Engineer: The design is an antibody Fv against a Streptomyces peptidase inhibitor.

Target: MRRSLTTLAMLSATGLAAVGLAPSASAAPKAAPNCPTTYFCIYSGKDYTGWRCMWATPAIPDTIGCGFIRSGLNVASAANSTSNTKTIYTGKSYEGRIGSVKNGTAGNLAGNYQIRSFR

Starting design: VH: QVQLQQSGPRLVRPSQTLSLTCAISGDSVSNDDYTWSWIRQSPSRGLEWLGRTYYEDSWYNDYAVSVKSRITVNPDTSRNQFTLQLNSVTPEDTALYYCARLPDALDDGITAFDYWGQGTLVTVSS VL: QSALTQPASVSGSPGQSITISCTGTSSDIGGLGLVSWYQQHPDKAPKVLLYEVSKRPSGVSSRFSGSKSGNTASLTISGLQAEDQADYHCSSYSTSGPGVFGGGTKLTVL

Predicted complex (target, then binder):
């Protein structure tokens, strides 16, 4: 998969080296196989397993719409397939910051709590 | 390697503002994997978290209820440092003040104050 | 008065095991599962011994172990050594902030 992109430097990159001008910024990579591009995903199990909720909305002041949150389950992992870092909170309305998940990354959460808001 | 180096006056008169600075090396105050805290220690109260600053697309603060009306913690990205200002001090604010870093609550981070400054003993007296 | 209750002092002889308790509430020790322990020698900053109740950072001896039951966390030091004489602080990440501390425990090695 080491293909060179040299063919597009057709005249050399001149002032048109803008070939990387829009480097797929609109197509954020998947942070986990089961977290679609443009979504922020939370999971009731570690390693992106169990029940999943996901949002394409940039900020959610209350995650109660997520079924496993309503059922009282904690969040064990998260995946951020959006283009922006997501700050996660244990309380509603962005109270109780516990960490952040960088764009294109995923990980298991330390501790035992719900994510009740994020932005 | 990360180091936190503190500076600031050691004697402050009652009713004045206590100001301390924590300079960071080996990391950035704007690194959004961490939050940057002030913690103080006294014989009567032990360790007491005062407040923090952190960057997440914007700058935010969290402050302990006990000092919330008097405290400000500010970043200075150009000097890679953060400051404590505690207004209207009394002798009860006499303590050893520390700055400290706290990683985010993720599996690969230590979810504890992992780096501390050297401490600054601040005496509040006439 | 600290938010978390620790004994003011404990003592033990070299080679023995000792346990330091840290009791809080369901909003701190019993809440988020993010309990830490710090060792502090005289004139030094605290140093992380344990995080997430029982995890040890690299370089911390396996003689230090931690547990939690309900609203009480415990630090156990086995094979007590003279160098273990220090102050020990528990801490919890809580819903109200990242650092709710105990009052500290002075360990004397006899």
């Amino acid at each position: 998969m080491r293909r060179s992109l040299t063919t597009l430097a057709m005249l050399s990159a001149t002032g048109l080296a803008a070939v990387g001008l829009a480097p797929s910024a609109s197509a954020a990579p998947k942070a986990a196989p089961n977290c679609p591009t443009t979504y922020f995903c939370i999971y009731s199990g570690k390693d992106y397993t169990g029940w999943r909720c996901m949002w394409a909305t940039p900020a959610i002041p209350d995650t109660i719409g997520c079924g496993f949150i309503r059922s009282g389950l904690n969040v064990a992992s998260a995946a951020n397939s959006t283009s922006n870092t997501k700050t996660i909170y244990t309380g509603k309305s962005y109270e109780g910051r516990i960490g952040s998940v960088k764009n294109g990354t995923a990980g298991n959460l330390a501790g035992n709590y719900q994510i009740r808001s994020f932005r | 390697q990360v180091q936190l180096q503190q500076s600031g006056p050691r004697l402050v008169r009652p009713s004045q503002t206590l100001s301390l600075t924590c300079a960071i090396s080996g990391d950035s105050v704007s690194n959004d994997d961490y939050t940057w805290s002030w913690i103080r220690q006294s014989p009567s109260r032990g360790l007491e978290w005062l407040g923090r600053t952190y960057y997440e697309d914007s700058w935010y603060n969290d402050y302990a209820v006990s000092v919330k009306s008097r405290i400000t913690v500010n970043p200075d990205t150009s000097r890679n440092q953060f400051t404590l200002q505690l207004n209207s001090v009394t002798p009860e604010d006499t303590a050893l003040y520390y700055c400290a870093r706290l990683p985010d609550a993720l599996d690969d981070g230590i979810t504890a104050f992992d780096y501390w400054g050297q401490g600054t003993l601040v005496t509040v007296s006439s | 008065q600290s938010a978390l209750t620790q004994p003011a002092s404990v003592s033990g002889s070299p080679g023995q095991s000792i346990t330091i308790s840290c009791t809080g509430t369901s909003s701190d020790i019993g809440g988020l599962g993010l309990v830490s322990w710090y060792q502090q020698h005289p004139d030094k900053a605290p140093k992380v011994l344990l995080y997430e109740v029982s995890k040890r950072p690299s370089g911390v001896s396996s003689r230090f172990s931690g547990s939690k039951s309900g609203n009480t966390a415990s630090l156990t030091i086995s094979g007590l050594q003279a160098e273990d004489q220090a102050d020990y602080h528990c801490s919890s990440y809580s819903t109200s902030g990242p650092g709710v501390f105990g009052g500290g425990t002075k360990l004397t090695v006899l």

How does it sit?

Analyst: Every structure and binding outcome here is a prediction, with no measurement behind it. Numbering is sequential along each chain, and binder residues are marked VH or VL.

Acidic side chains meet the target's basic ones: VH Glu56 and Asp104 pair with Arg97, VH Asp32 and Asp33 with Lys102, and VH Asp107 with Lys46. In CDR-H3, VH Ala105 makes backbone hydrogen bonds with target Ile98 and Ala110. VL Leu34 and Tyr93 also rest against Ile98, while VL Leu32 lies on target Tyr113.

Engineer: Is VH Asp32Trp, Glu56Gln and Asp107Leu an upgrade?

Analyst: No, a predicted downgrade. These positions lose their salt bridges to target Lys102, Arg97 and Lys46. The tryptophan finds target Thr85 and the glutamine bonds to Thr87, but the leucine only grazes the surface. The new contacts probably cannot repay the lost charge pairing.

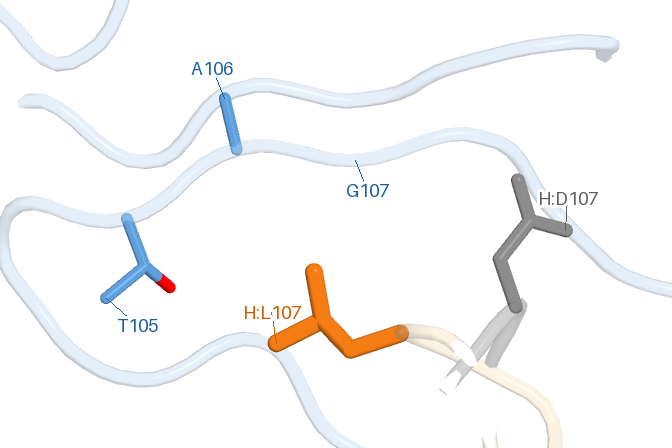
VH Asp107Leu near target Thr105, Ala106 and Gly107, with the old binder overlaid on the new pose, the old side chain gray, the new orange and the target blue. Dashes in these pictures mark polar contacts in a single prediction; the description keeps to bonds found in a majority of the models.

Engineer: I'm deciding whether to order VH Tyr54Arg and Ala105Tyr with VL Leu34Lys. Does it bind better or worse?

Analyst: Far worse; predicted binding drops sharply. VH Tyr54 normally lies against target Arg97, and the other two against Ile98. No reliable pose emerges, so I can only infer trouble from positive charge beside an arginine, charge on a nonpolar patch, or crowding.

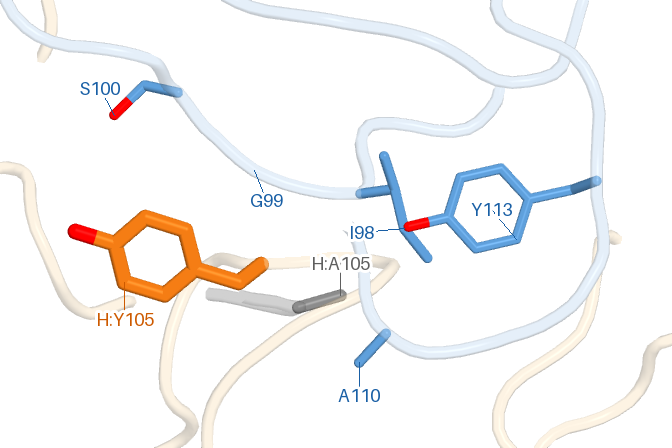
VH Ala105Tyr overlaid on the earlier pose, near target Ile98, Ala110 and Tyr113.

Engineer: Estimate whether VL Leu32Ile improves, impairs or maintains binding.

Analyst: It likely improves predicted binding, and becomes the current lead. Isoleucine keeps the packing against target Tyr113 and the backbone bond with Asn112, and adds another bond to Asn112. Its different branching may settle the loop. Elsewhere, VH Asp108 gains a hydrogen bond to target Arg3, while VL Tyr93 loses one to Arg97.

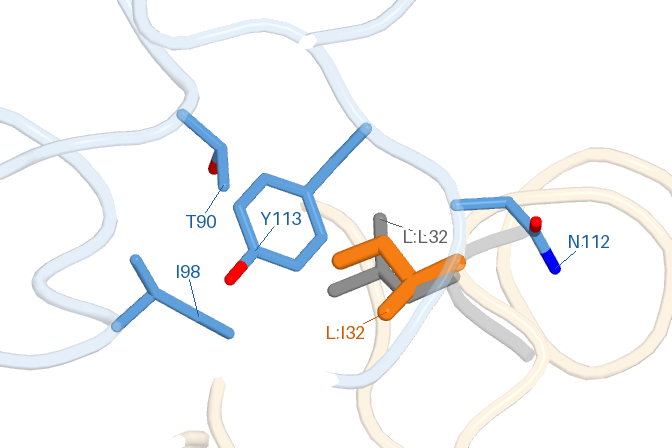
VL Leu32Ile beside target Thr90, Ile98, Asn112 and Tyr113.

Engineer: Is VH Asp107Asn and Asp108Gly with VL Ile32Leu an upgrade?

Analyst: No, a large predicted downgrade. The asparagine holds target Asn108 but loses the Lys46 salt bridge, and the glycine gives up target Arg2 and Arg3. Restoring leucine removes the extra Asn112 bond. All three may contribute.

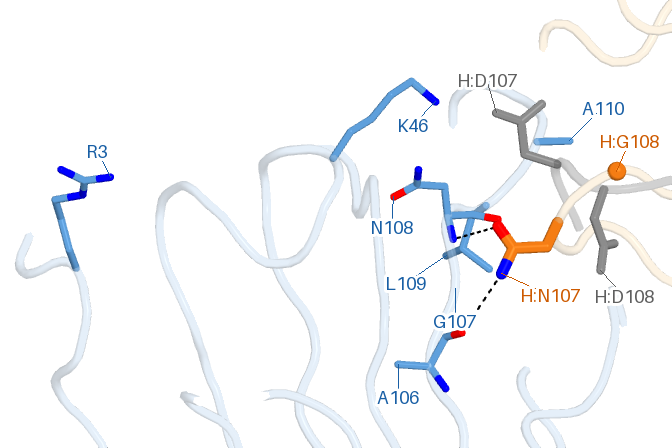
VH Asp107Asn and Asp108Gly near target Arg3, Lys46 and Asn108.

Engineer: Would VH Asp104Pro with VL Gly31Tyr and Ile32Phe bind better or worse than the current lead?

Analyst: Better; predicted binding improves, and all three edits carry forward. VL Tyr31 packs against target Tyr113, where glycine only brushed Asn112, and VL Phe32 reaches Thr90 as well as Tyr113. The proline stays against target Gly99 but sacrifices the Arg97 salt bridge and Ser100 hydrogen bonds. Aromatic packing may outweigh those losses, though no edit is isolated.

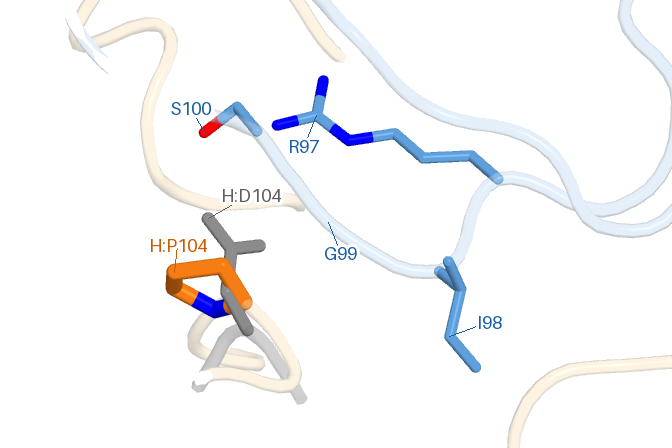
VH Asp104Pro beside target Arg97, Ile98, Gly99 and Ser100.

Engineer: What is your estimate for VH Asp107His with VL Tyr31Ile and Gly33Asn?

Analyst: It is predicted to impair binding severely. In the current lead, VH Asp107 lies along target Asn108 and Ala110, VL Tyr31 meets Tyr113, and VL Gly33 skims Asn112. The candidate has no dependable pose, so contacts cannot identify the cause.

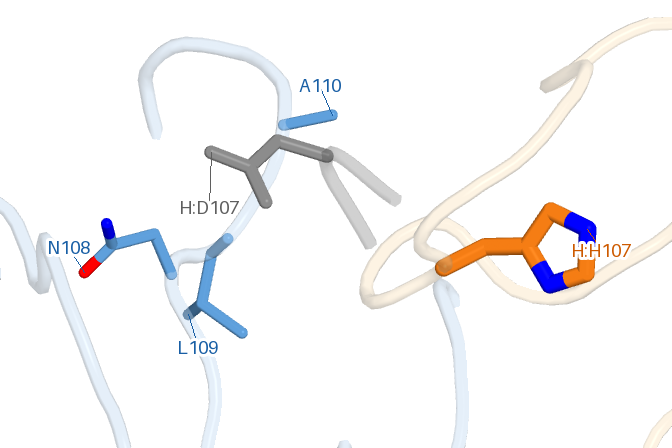
VH Asp107His overlaid on the earlier pose, near target Asn108, Leu109 and Ala110.

Engineer: Is VH Tyr54Arg with VL Gly33Ala and Leu34Gln an upgrade?

Analyst: No, a steep predicted downgrade, with no trustworthy placement. The current lead's VH Tyr54 bonds to target Tyr89 and lies on Arg97, which an arginine might repel. Glutamine puts a polar group where VL Leu34 covers target Ala110 and Gly111, and replacing the neighboring glycine may restrict the loop.

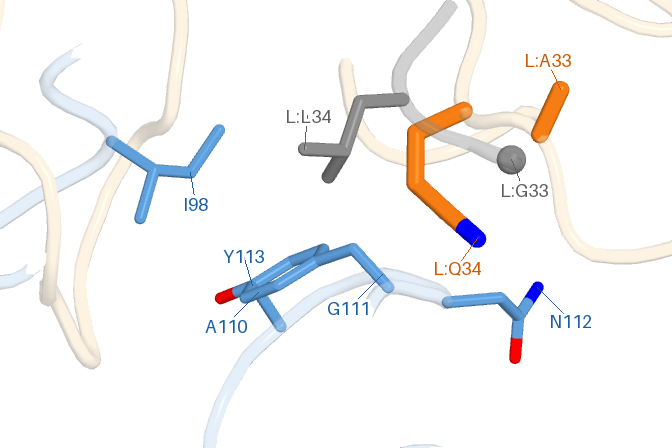
VL Leu34Gln and Gly33Ala overlaid on the earlier pose, near target Ala110, Gly111 and Asn112.

Engineer: I'm considering ordering VH Asp32Leu, Ala105Tyr and Thr111Val. Better or worse?

Analyst: Predicted binding is far worse. Beforehand, VH Asp32 contacts target Thr85 and Arg97, VH Ala105 bonds to Ile98, Ala110 and Tyr113, and VH Thr111 hardly reaches Ala110. Tyrosine may be too bulky where the backbones approach so closely, but there is no convincing pose to confirm it.

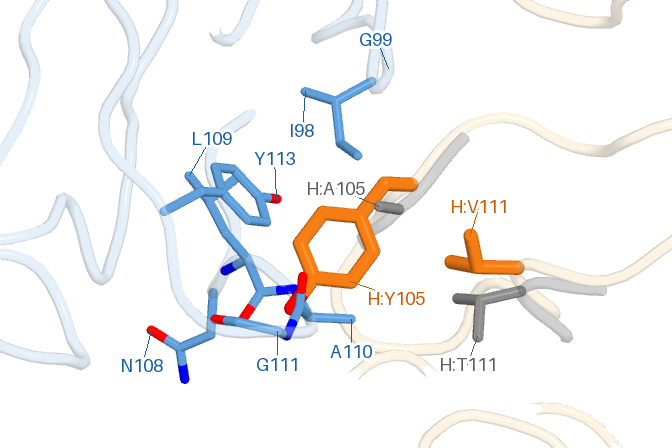
VH Ala105Tyr and Thr111Val overlaid on the earlier pose, near target Ile98, Ala110 and Tyr113.

Engineer: Does VH Ala105Pro alone improve, impair or maintain binding?

Analyst: It is expected to impair it greatly. Proline keeps the packing against target Ile98 and the bond with Ala110, but loses the backbone bonds to Ile98 and Tyr113. It has no backbone NH to donate, which plausibly breaks the pairing with the target strand.

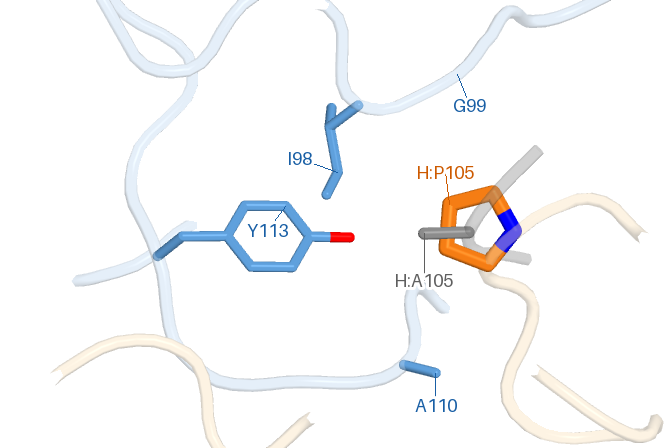
VH Ala105Pro beside target Ile98, Gly99, Ala110 and Tyr113.

Engineer: Is VH Asp33Arg and Tyr60Arg with VL Glu52Arg an upgrade?

Analyst: No, a major predicted downgrade. VH Arg33 loses the aspartate's bonds to target Ser100 and Lys102. VH Arg60 still meets target Arg119, now like charge against like, and VL Arg52 stays on Ala110 but approaches Lys46. Repulsion from this basic surface is a reasonable inference.

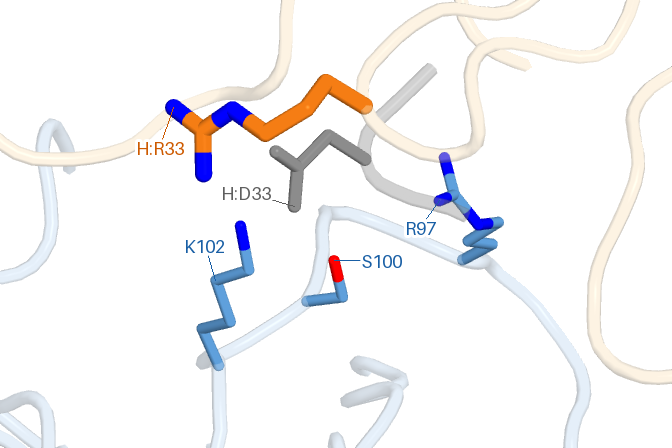
VH Asp33Arg near target Arg97, Ser100 and Lys102.

Engineer: Would VL Leu34Tyr bind better or worse?

Analyst: Far worse; predicted binding falls, and no reliable pose remains. Leucine fits against target Ala110 and Gly111, where a longer, rigid ring may lack room. This single edit shows that the position is sensitive in itself.

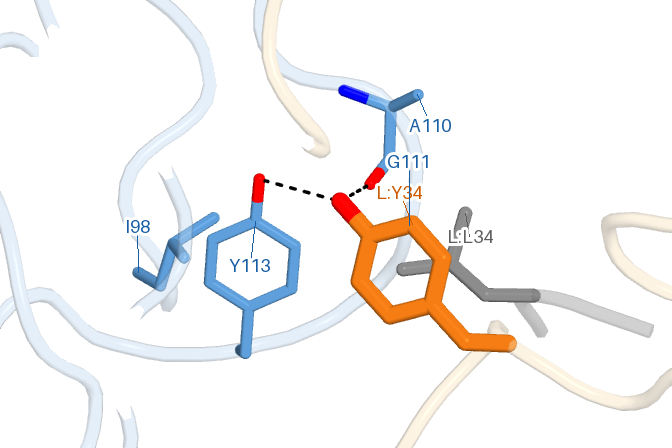
VL Leu34Tyr near target Ile98, Ala110, Gly111 and Tyr113.

Engineer: Estimate the effect of VL Tyr93Leu.

Analyst: It strongly impairs predicted binding. The tyrosine rests against target Ile98, and with leucine the complex cannot be placed with confidence. Hydrophobic character alone seems insufficient, so the ring's reach or shape may matter.

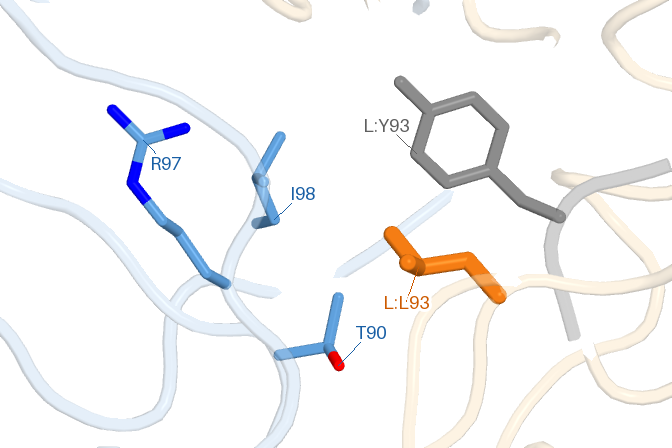
VL Tyr93Leu near target Thr90, Arg97 and Ile98.

Engineer: Is VH Tyr60Glu and Ala105Leu with VL Phe32His an upgrade?

Analyst: No, a large predicted downgrade, and the pose moves. The glutamate loses tyrosine's contact with target Arg119, and the leucine loses alanine's backbone bonds to Ile98 and Tyr113. Histidine retains phenylalanine's contacts, which points tentatively to the VH edits.

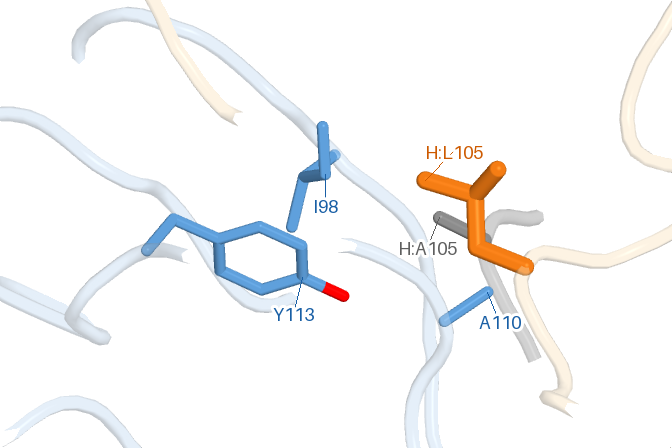
VH Ala105Leu beside target Ile98, Ala110 and Tyr113.

Engineer: Suppose I order VH Glu56Asp, Ser58Arg and Pro104Asp. Better or worse?

Analyst: Better; predicted binding improves, making this the current lead. VH Asp56 keeps target Thr87 and exchanges Arg119 packing for a Ser100 hydrogen bond and an Arg97 salt bridge. Where proline only met target Gly99, VH Asp104 also pairs with Arg3 and Arg97 and bonds to Ser100. VH position 58 makes no lasting contact before or after. Charge pairing probably helps, though the edits' shares are unknown.

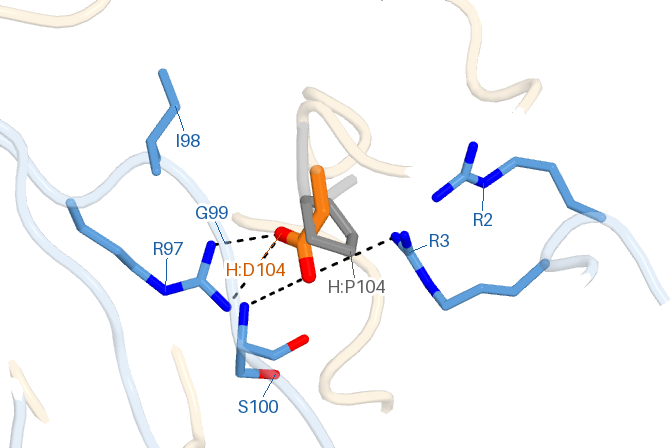
VH Pro104Asp near target Arg3, Arg97, Gly99 and Ser100.

Engineer: Does VL Gly33Leu improve, impair or maintain binding?

Analyst: It likely impairs predicted binding. Leucine packs against target Asn112, which glycine only skims, and two hydrogen bonds appear elsewhere, while VH Leu106 loses target Leu109. These contacts don't readily explain the drop; the loop may need glycine's flexibility.

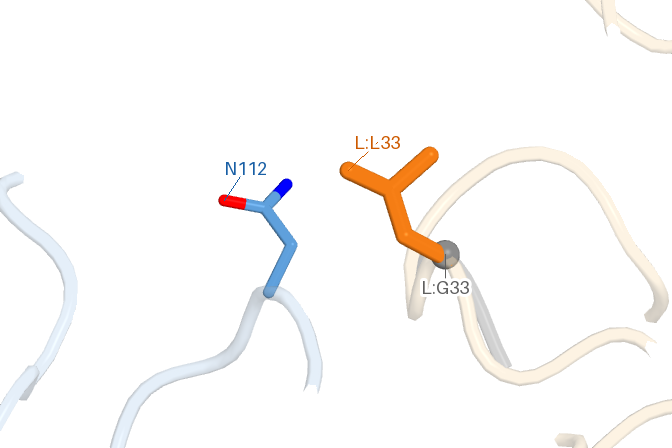
VL Gly33Leu beside target Asn112.

Engineer: Is VH Tyr60Glu and Ala105Leu with VL Glu52Pro an upgrade?

Analyst: No, a large predicted downgrade. Here the glutamate replaces packing with a salt bridge to target Arg119, and the leucine keeps both backbone bonds while reaching Tyr113. However, VL Pro52 leaves target Ala110 and VL Tyr93 leaves Ile98. Attractive local contacts may come at the expense of neighboring ones.

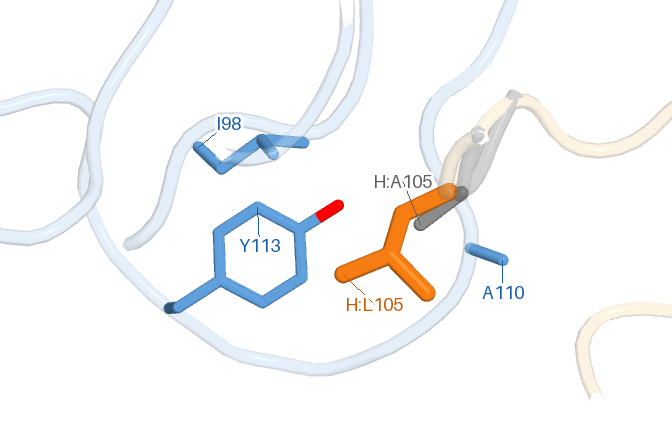
VH Ala105Leu near target Ile98, Ala110 and Tyr113.

Engineer: Which design comes out best?

Analyst: The one carrying VH Glu56Asp and Ser58Arg with VL Gly31Tyr and Leu32Phe, relative to the start. Its predicted binding is far better, and its modelled interface is confident.

Final design: VH: QVQLQQSGPRLVRPSQTLSLTCAISGDSVSNDDYTWSWIRQSPSRGLEWLGRTYYDDRWYNDYAVSVKSRITVNPDTSRNQFTLQLNSVTPEDTALYYCARLPDALDDGITAFDYWGQGTLVTVSS VL: QSALTQPASVSGSPGQSITISCTGTSSDIGYFGLVSWYQQHPDKAPKVLLYEVSKRPSGVSSRFSGSKSGNTASLTISGLQAEDQADYHCSSYSTSGPGVFGGGTKLTVL

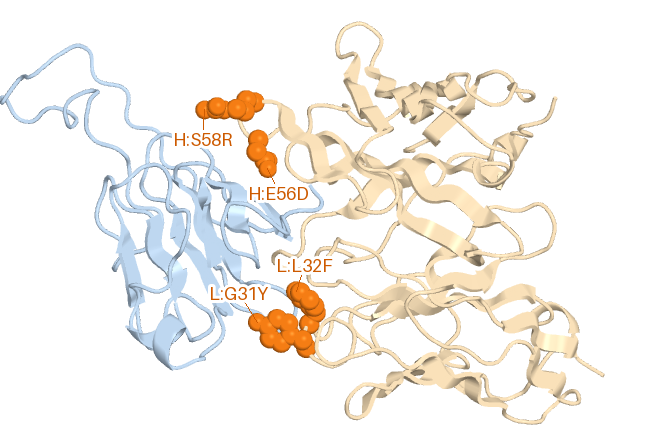
The whole final complex, with the target pale blue, the binder pale orange and side chains that differ from the start as orange spheres.

Engineer: What does this target want from a binder?

Analyst: The predictions favor acidic side chains at VH 32, 33, 56 and 104, facing target Lys102, Arg97 and Arg3, with VH Asp107 kept along Asn108. At the center they favor a small VH Ala105, its backbone free to pair with target Ile98 and Ala110, flanked by VL Leu34 and Tyr93. Aromatic rings suit VL 31 and 32 around target Tyr113, and VH 54 and 60 against Arg97 and Arg119, although that evidence comes from combined edits.

Single edits argue against proline at VH 105, tyrosine at VL 34, and leucine at VL 33 or 93. Combined edits also suggest avoiding bulk at VH 105, polar residues at VL 34, and new positive charges facing the target's arginines and lysines.